# Designing a minibinder against a Ferrimonas ribosomal protein N-acetylase-like protein

Target sequence: MTPLIRGPRLSLYRFAPRDAAGFMAMNADPRVVQHTGDRPFADEADALRFIQHYDHYQRHGFGRWSLYTHEGEYAGFCGLRRAAGEVDLGYRLPWRLWGRGLATEAAQLALQLGFERFDLGSIVGRARCANPGSIRVLEKVGMGLEGAFTEEGHDWLQYRIRSHEWTGLPFLR

Starting binder sequence: SEEELQDAIRQYGIFLRTYKASVQKLKESGEIDEDEVSHIEKLGEQLDKLAPLIKKLEKERKLGLN

Backbone model:
Amino acid sequence: MTPLIRGPRLSLYRFAPRDAAGFMAMNADPRVVQHTGDRPFADEADALRFIQHYDHYQRHGFGRWSLYTHEGEYAGFCGLRRAAGEVDLGYRLPWRLWGRGLATEAAQLALQLGFERFDLGSIVGRARCANPGSIRVLEKVGMGLEGAFTEEGHDWLQYRIRSHEWTGLPFLR
Amino acid sequence: SEEELQDAIRQYGIFLRTYKASVQKLKESGEIDEDEVSHIEKLGEQLDKLAPLIKKLEKERKLGLN
Repeated sequence: MTPLIRGPRLSLYRFAPRDAAGFMAMNADPRVVQHTGDRPFADEADALRFIQHYDHYQRHGFGRWSLYTHEGEYAGFCGLRRAAGEVDLGYRLPWRLWGRGLATEAAQLALQLGFERFDLGSIVGRARCANPGSIRVLEKVGMGLEGAFTEEGHDWLQYRIRSHEWTGLPFLR
Repeated sequence: SEEELQDAIRQYGIFLRTYKASVQKLKESGEIDEDEVSHIEKLGEQLDKLAPLIKKLEKERKLGLN
């Protein structure tokens, strides 16, 4: 399987059936999803159906992407979603991988694809105010704080990075 | 507009609560976290931007211009 892009520790791939078990297990962990509002998959077959019906790549050329370590371990997802006139950056990693800078690497790789391969003009990132780990990722990849909002009783910050502000992958400079 | 004013007020409240929480977290840690200091500064910039905007929009509402 050829990755879309390869970083120092992670590679990004389009969603594929092999991801279903890891995707389901990650989303079943309440520590991982406490700030997302997502419901867990009922089982692995439910996760597989989501993957099989995922059509964002067909519609837009880009989407959320599966993360793997170079040792072949499922490491979550990261990528881009076009909705309501914006393209957002989103990421989610298994709890065992938190605190190691992997979300930042994944986000950098997704932004590189977004700006350089898909010629996007700007990308937004959203994080709950109560989620400092996610906020730090958005700030570390060069996004600027531009707004805040409340949704379903939770406060959020919105960040943005425009294509002219993207300076490339830091490990290749 | 009234929508602009209410949105600015909501954003100000969120930024202020987050600012206060971040300052408290820094005090409790007992050490300088450069990432947290930078975050506090960014929140402060948003508050500084919104305060005069809210005053302007409140004045426009009072005069019937909004």

The site on this N-acetylase-like protein spans a helix (I135, R136, E139, K140), neighboring strands (including L145 to T150, D155 and L157) and the loop residue C129. The 66-residue binder meets it with two helices. Throughout, residues numbered above 100 are the target's, and the rest are the binder's.

All structures and binding outcomes here are computed predictions, not laboratory measurements. Each mutant is made from, and compared with, the best design so far, called the parent sequence.

## Mutant 1

Q: What does the replacement T18H do in binder helix 1?

A: It is predicted to improve binding greatly. T18 rests against target C129, while histidine keeps that contact and also reaches L157. The larger ring probably fills space that threonine leaves open. This mutant becomes the parent sequence.

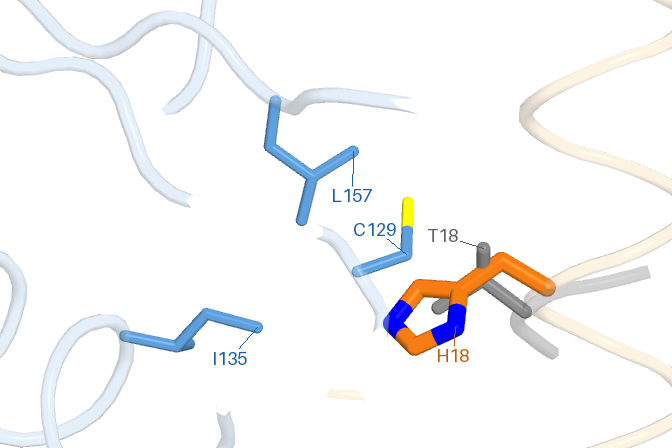
T18H, with the old side chain in gray, the new one in orange, and target C129, I135 and L157 in blue. The close-ups each come from a single predicted structure, whose polar contacts are dashed; a bond that most other predictions lack is treated as absent in the text.

## Mutant 2

Q: How does K59R, in helix 2, fare?

A: The calculation disfavors it. Neither lysine nor arginine holds a lasting contact with the target, so the contacts leave this result unexplained.

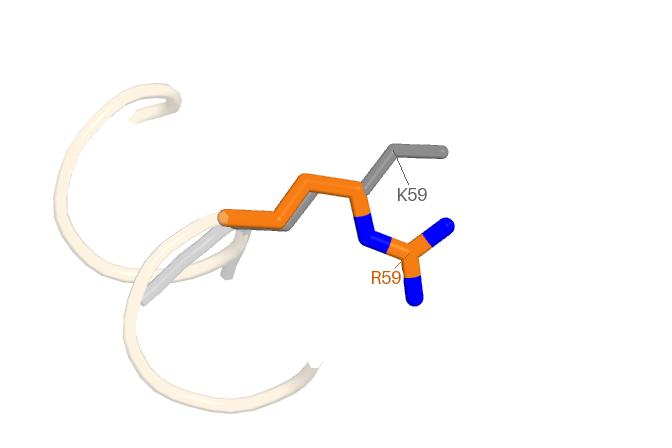
K59R, with no target residue near enough to draw.

## Mutant 3

Q: What happens with I14N/H18L/H39R?

A: Binding is predicted to be severely impaired. In the parent sequence, I14 lies against target A148, F149 and D155, H18 meets C129 and L157, and H39 hydrogen-bonds to E139. The mutant cannot be placed reliably on the target, so its contacts are unknown, and no single replacement can be blamed.

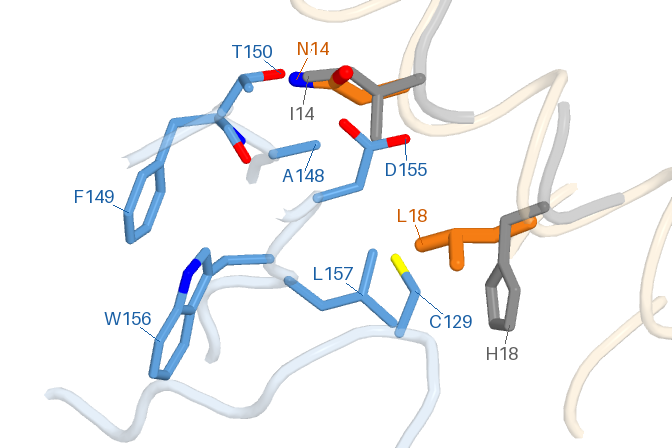
I14N and H18L overlaid on the parent pose, near target C129, A148, F149, D155 and L157.

## Mutant 4

Q: What is the effect of I9K in helix 1?

A: Predicted binding is essentially unchanged. Neither side chain steadily engages the target, which may be why a charge is tolerated here. The parent sequence keeps I9.

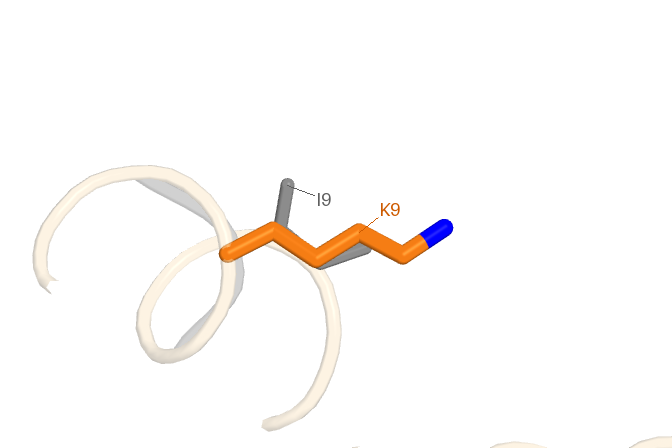
I9K, with no target residue within drawing range.

## Mutant 5

Q: How does I14L/F15H/H39A compare with the parent sequence?

A: It is strongly disfavored by the calculation, and its position on the target is uncertain. F15 normally covers target L145, G147, A148 and L157, a largely nonpolar patch that may suit histidine poorly. Alanine also cannot reproduce the H39 hydrogen bond to E139, but these effects cannot be separated from each other or from I14L.

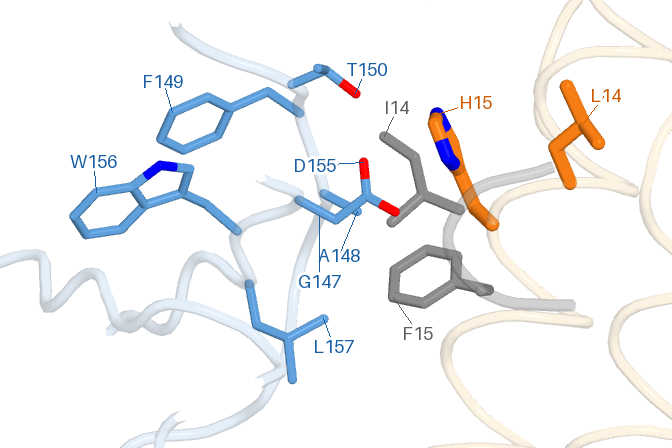
I14L and F15H overlaid on the parent pose, near target G147, A148, F149, D155 and L157.

## Mutant 6

Q: What follows from D35E, which lengthens an acidic side chain in helix 2?

A: It is predicted to impair binding greatly. D35 leans on target R136, and glutamate keeps that contact while adding salt bridges to R136 and K140. Elsewhere, however, H18 loses L157. The longer side chain may shift the binder, trading useful packing for charge pairs worth less.

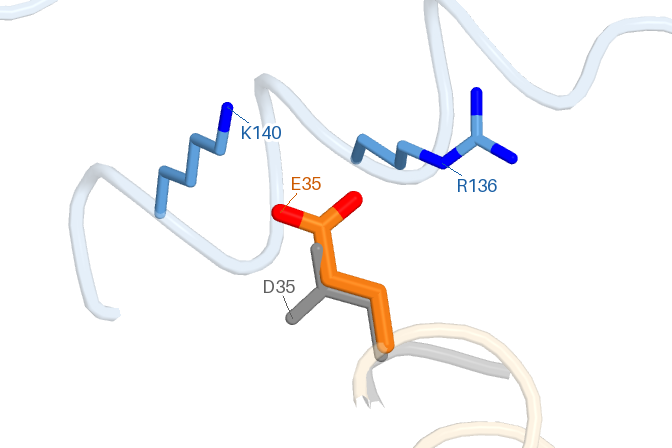
D35E beside target R136 and K140.

## Mutant 7

Q: How does the calculation treat S22N in helix 1?

A: It is neither favored nor disfavored. Neither serine nor asparagine makes a persistent target contact. The salt bridge from binder E36 to target R136 disappears at little apparent cost, and the replacement is not carried forward.

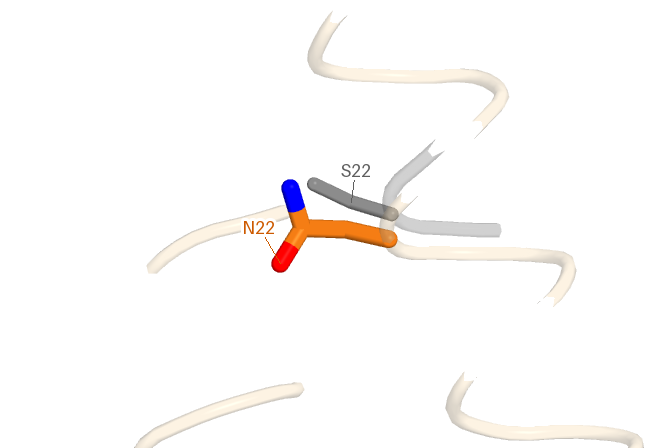
S22N, with no target residue close enough to show.

## Mutant 8

Q: What does Q11Y/R17H/L43Q do?

A: The calculation strongly disfavors it and finds no dependable bound arrangement. In the parent sequence, Q11 hydrogen-bonds to the backbone of target A148, R17 forms a salt bridge with D155, and L43 grazes L145. Mostly neutral histidine is probably a poor substitute for arginine, though any of the replacements could contribute.

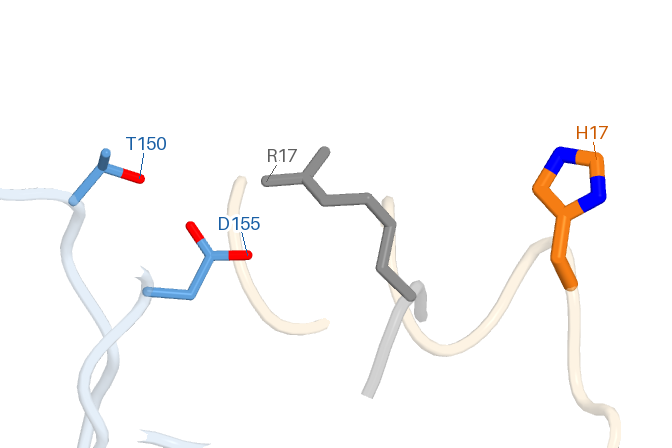
R17H overlaid on the parent pose, near target T150 and D155.

## Mutant 9

Q: What is predicted for I14V/H18T/Q46M?

A: This combination is predicted to impair binding. V14 keeps the partners of I14, but T18 loses target L157. M46 gives up the Q46 hydrogen bond to the L145 backbone and lies against L145 and E146. Meanwhile, L43 gains L157 and E36 loses R136. Given mutant 1, the return to threonine is a likely contributor.

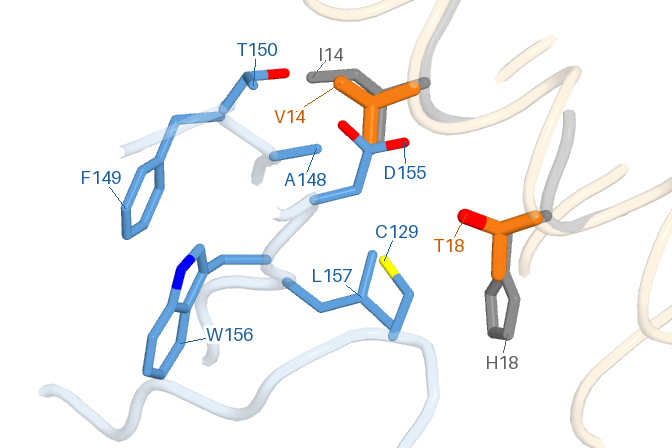
I14V and H18T near target C129, A148, F149, D155 and L157.

## Mutant 10

Q: What is predicted for K25A/E45R/Q46M?

A: This combination is predicted to improve binding. K25 only brushes target P132, while A25 and both residues at position 45 have no stable partner. M46 again exchanges a backbone hydrogen bond for packing across L145 and E146, and binder K42 gains a salt bridge to E139.

Methionine may suit the nonpolar L145, and removing K25 may ease repulsion from R136, its neighbor in the starting design. No replacement is tested alone, and all three enter the parent sequence.

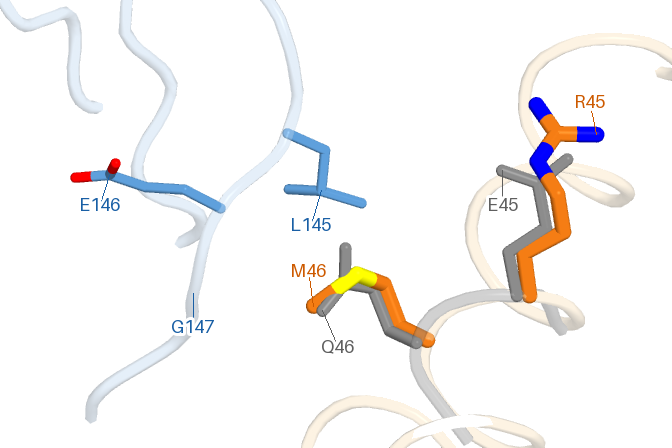
Q46M and E45R near target L145, E146 and G147.

## Mutant 11

Q: How does H39M, in helix 2, fare?

A: It is strongly disfavored by the calculation. H39 sits against target I135 and E139 and hydrogen-bonds to E139, whereas methionine only skims I135, E139 and Y159. H18 also loses L157, and E36 loses R136. The polar ring probably helps seat the binder against the target helix.

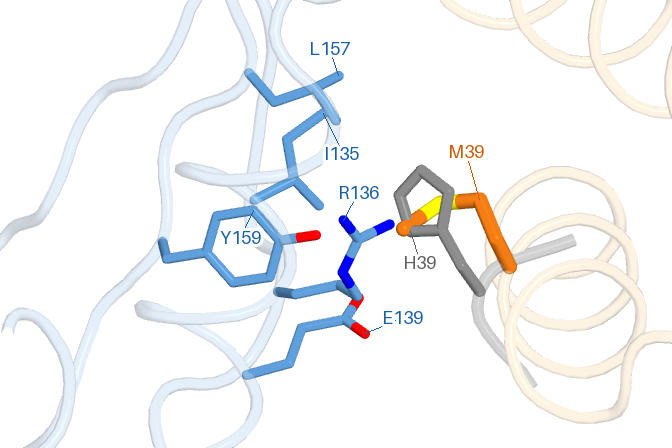
H39M among target I135, R136, E139, L157 and Y159.

## Mutant 12

Q: What happens with R17Q/E36R/K42R?

A: The calculation disfavors it. Q17 loses the salt bridge to target D155, and R36 loses the one to R136, while R42 still pairs with E139 and now also rests against it. The lost charge pairs are the likeliest cause, although their shares are unknown.

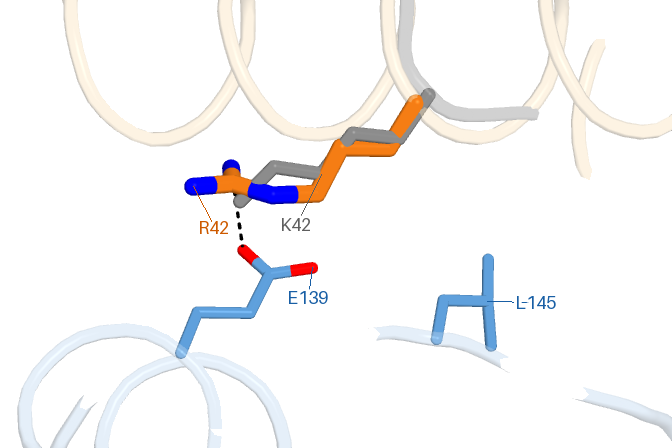
K42R beside target E139 and L145.

## Mutant 13

Q: What is the effect of R17L in helix 1?

A: A large impairment of binding is predicted, with no trustworthy placement of the binder. Leucine cannot replace the salt bridge from R17 to target D155, and a nonpolar group may be an unsuitable neighbor for that carboxylate.

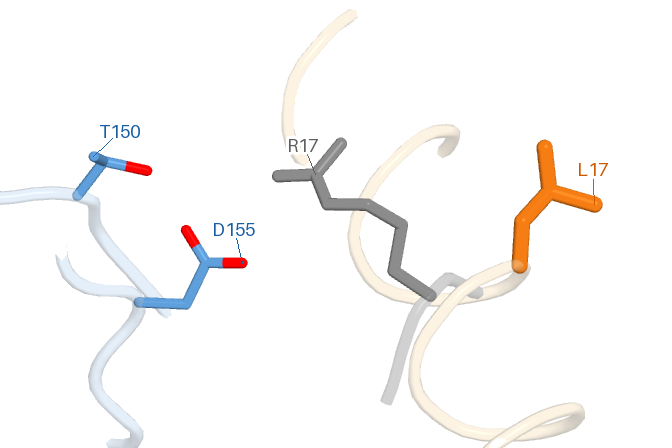
R17L overlaid on the parent pose, near target T150 and D155.

## Mutant 14

Q: How does F15S/H39Y/K42I compare with the parent sequence?

A: It is heavily disfavored by the calculation, and its binding geometry is unresolved. Serine removes the F15 ring from the target strands, while the other replacements change both polar partners of target E139. Disturbing both regions together plausibly explains the result.

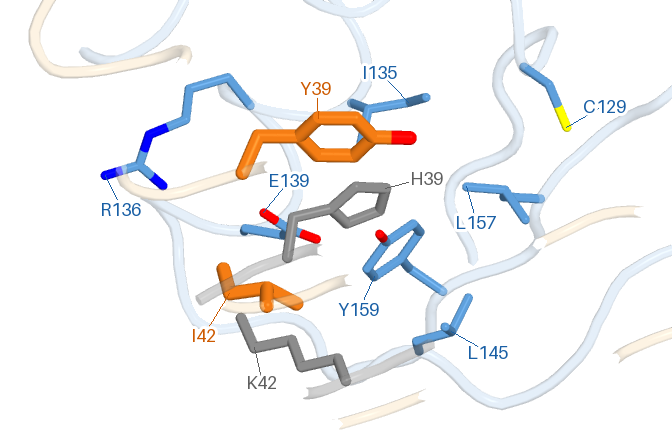
H39Y and K42I near target I135, R136, E139, L145 and Y159.

## Mutant 15

Q: What does F15V/D35P/M46V do?

A: It is predicted to impair binding. V15 reduces the broad F15 contact to a light touch on target A148. P35 loses the backbone hydrogen bond that D35 makes to R136, and V46 keeps L145 but not E146. E36 also loses its salt bridge. Binder L43 now meets L145 and L157, apparently without making up the difference.

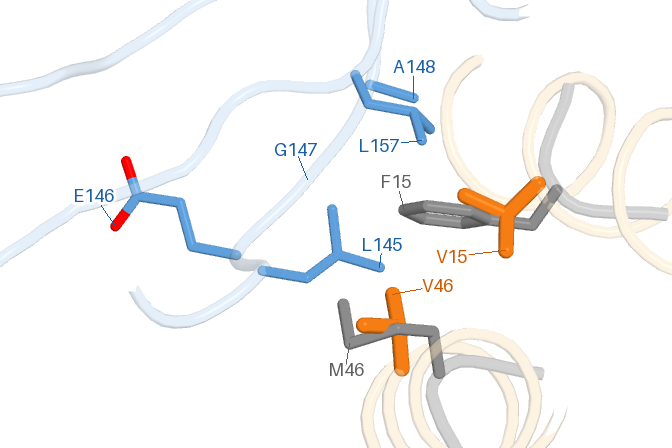
F15V and M46V near target L145, E146, G147, A148 and L157.

## Mutant 16

Q: What follows from H18D?

A: The calculation strongly disfavors it and settles on no reliable complex. Aspartate is shorter than histidine and negatively charged, so it probably both underfills the space by target C129 and L157 and pays to shed water there.

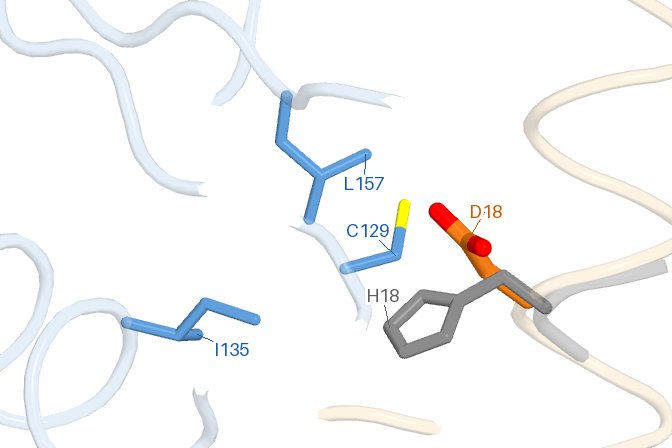
H18D overlaid on the parent pose, near target C129, I135 and L157.

## Mutant 17

Q: How does M46Y, in helix 2, fare?

A: It is predicted to impair binding sharply. Tyrosine retains methionine's contacts with target L145 and E146 and even adds a hydrogen bond to the L145 backbone. The contacts do not account for the outcome, though a rigid ring may fit less easily than a flexible chain.

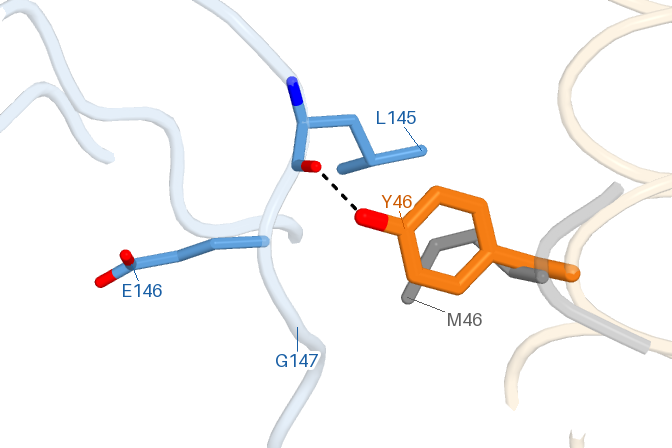
M46Y beside target L145, E146 and G147.

## Mutant 18

Q: What happens with I14N/H18F/H39N?

A: It is strongly disfavored by the calculation, leaving no credible pose to inspect. N14 puts a polar group where isoleucine meets target A148 and F149, and the histidines facing L157 and E139 are both replaced. As in mutant 3, the individual effects cannot be untangled.

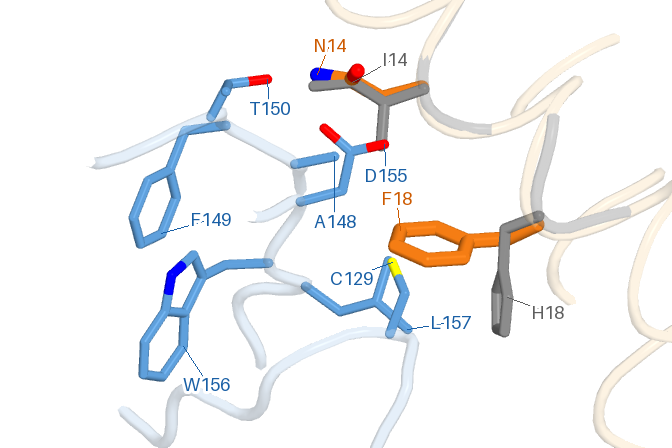
I14N and H18F overlaid on the parent pose, near target C129, A148, F149, D155 and L157.

## Mutant 19

Q: What is the effect of R17P?

A: Binding is predicted to be impaired. The salt bridge to target D155 vanishes, and binder M46 loses E146. Proline may also strain helix 1, yet it costs less than leucine at this position, a difference the contacts do not explain.

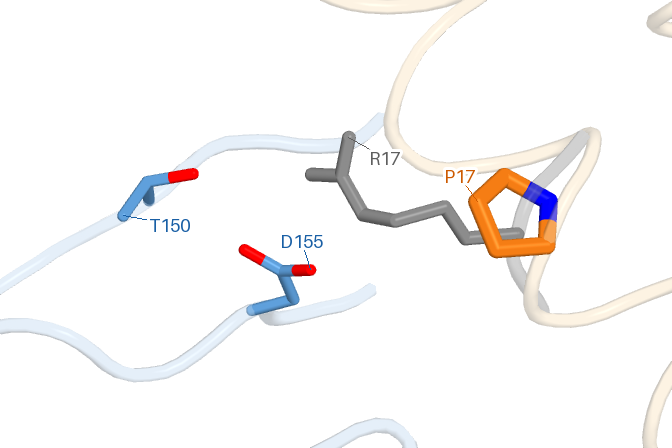
R17P near target T150 and D155.

## The resulting design

The best design is mutant 10, which carries T18H/K25A/E45R/Q46M relative to the start. It is predicted to bind far better than the starting design, and its interface is modelled with confidence.

Final sequence: SEEELQDAIRQYGIFLRHYKASVQALKESGEIDEDEVSHIEKLGRMLDKLAPLIKKLEKERKLGLN

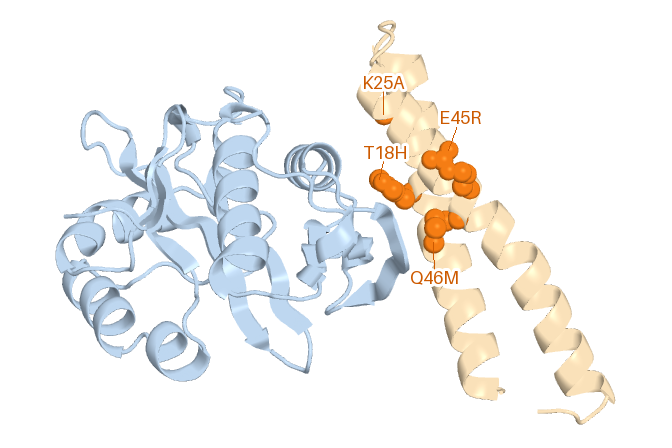
The final complex, with the target in pale blue, the binder in pale orange and side chains that differ from the start as orange spheres.

## What this target wants from a binder

On binder helix 1, the predictions favor histidine at position 18, reaching target C129 and L157, and arginine at 17, paired with D155. Nonpolar I14 and aromatic F15 cover the target strands, and Q11 hydrogen-bonds to the A148 backbone, although these three are tested only in combined mutants.

On helix 2, they favor histidine at 39 against target I135 and E139, aspartate over glutamate at 35 beside R136, and flexible methionine over tyrosine at 46 along L145 and E146. A positive side chain at 42 complements E139. Acidic E36 complements R136, though that bridge appears dispensable.

The predictions argue against aspartate at 18, uncharged replacements at 17, methionine at 39 and, less certainly, small or polar residues at 15. They also caution against judging a design by added polar contacts, since D35E and M46Y both gain them and are strongly disfavored.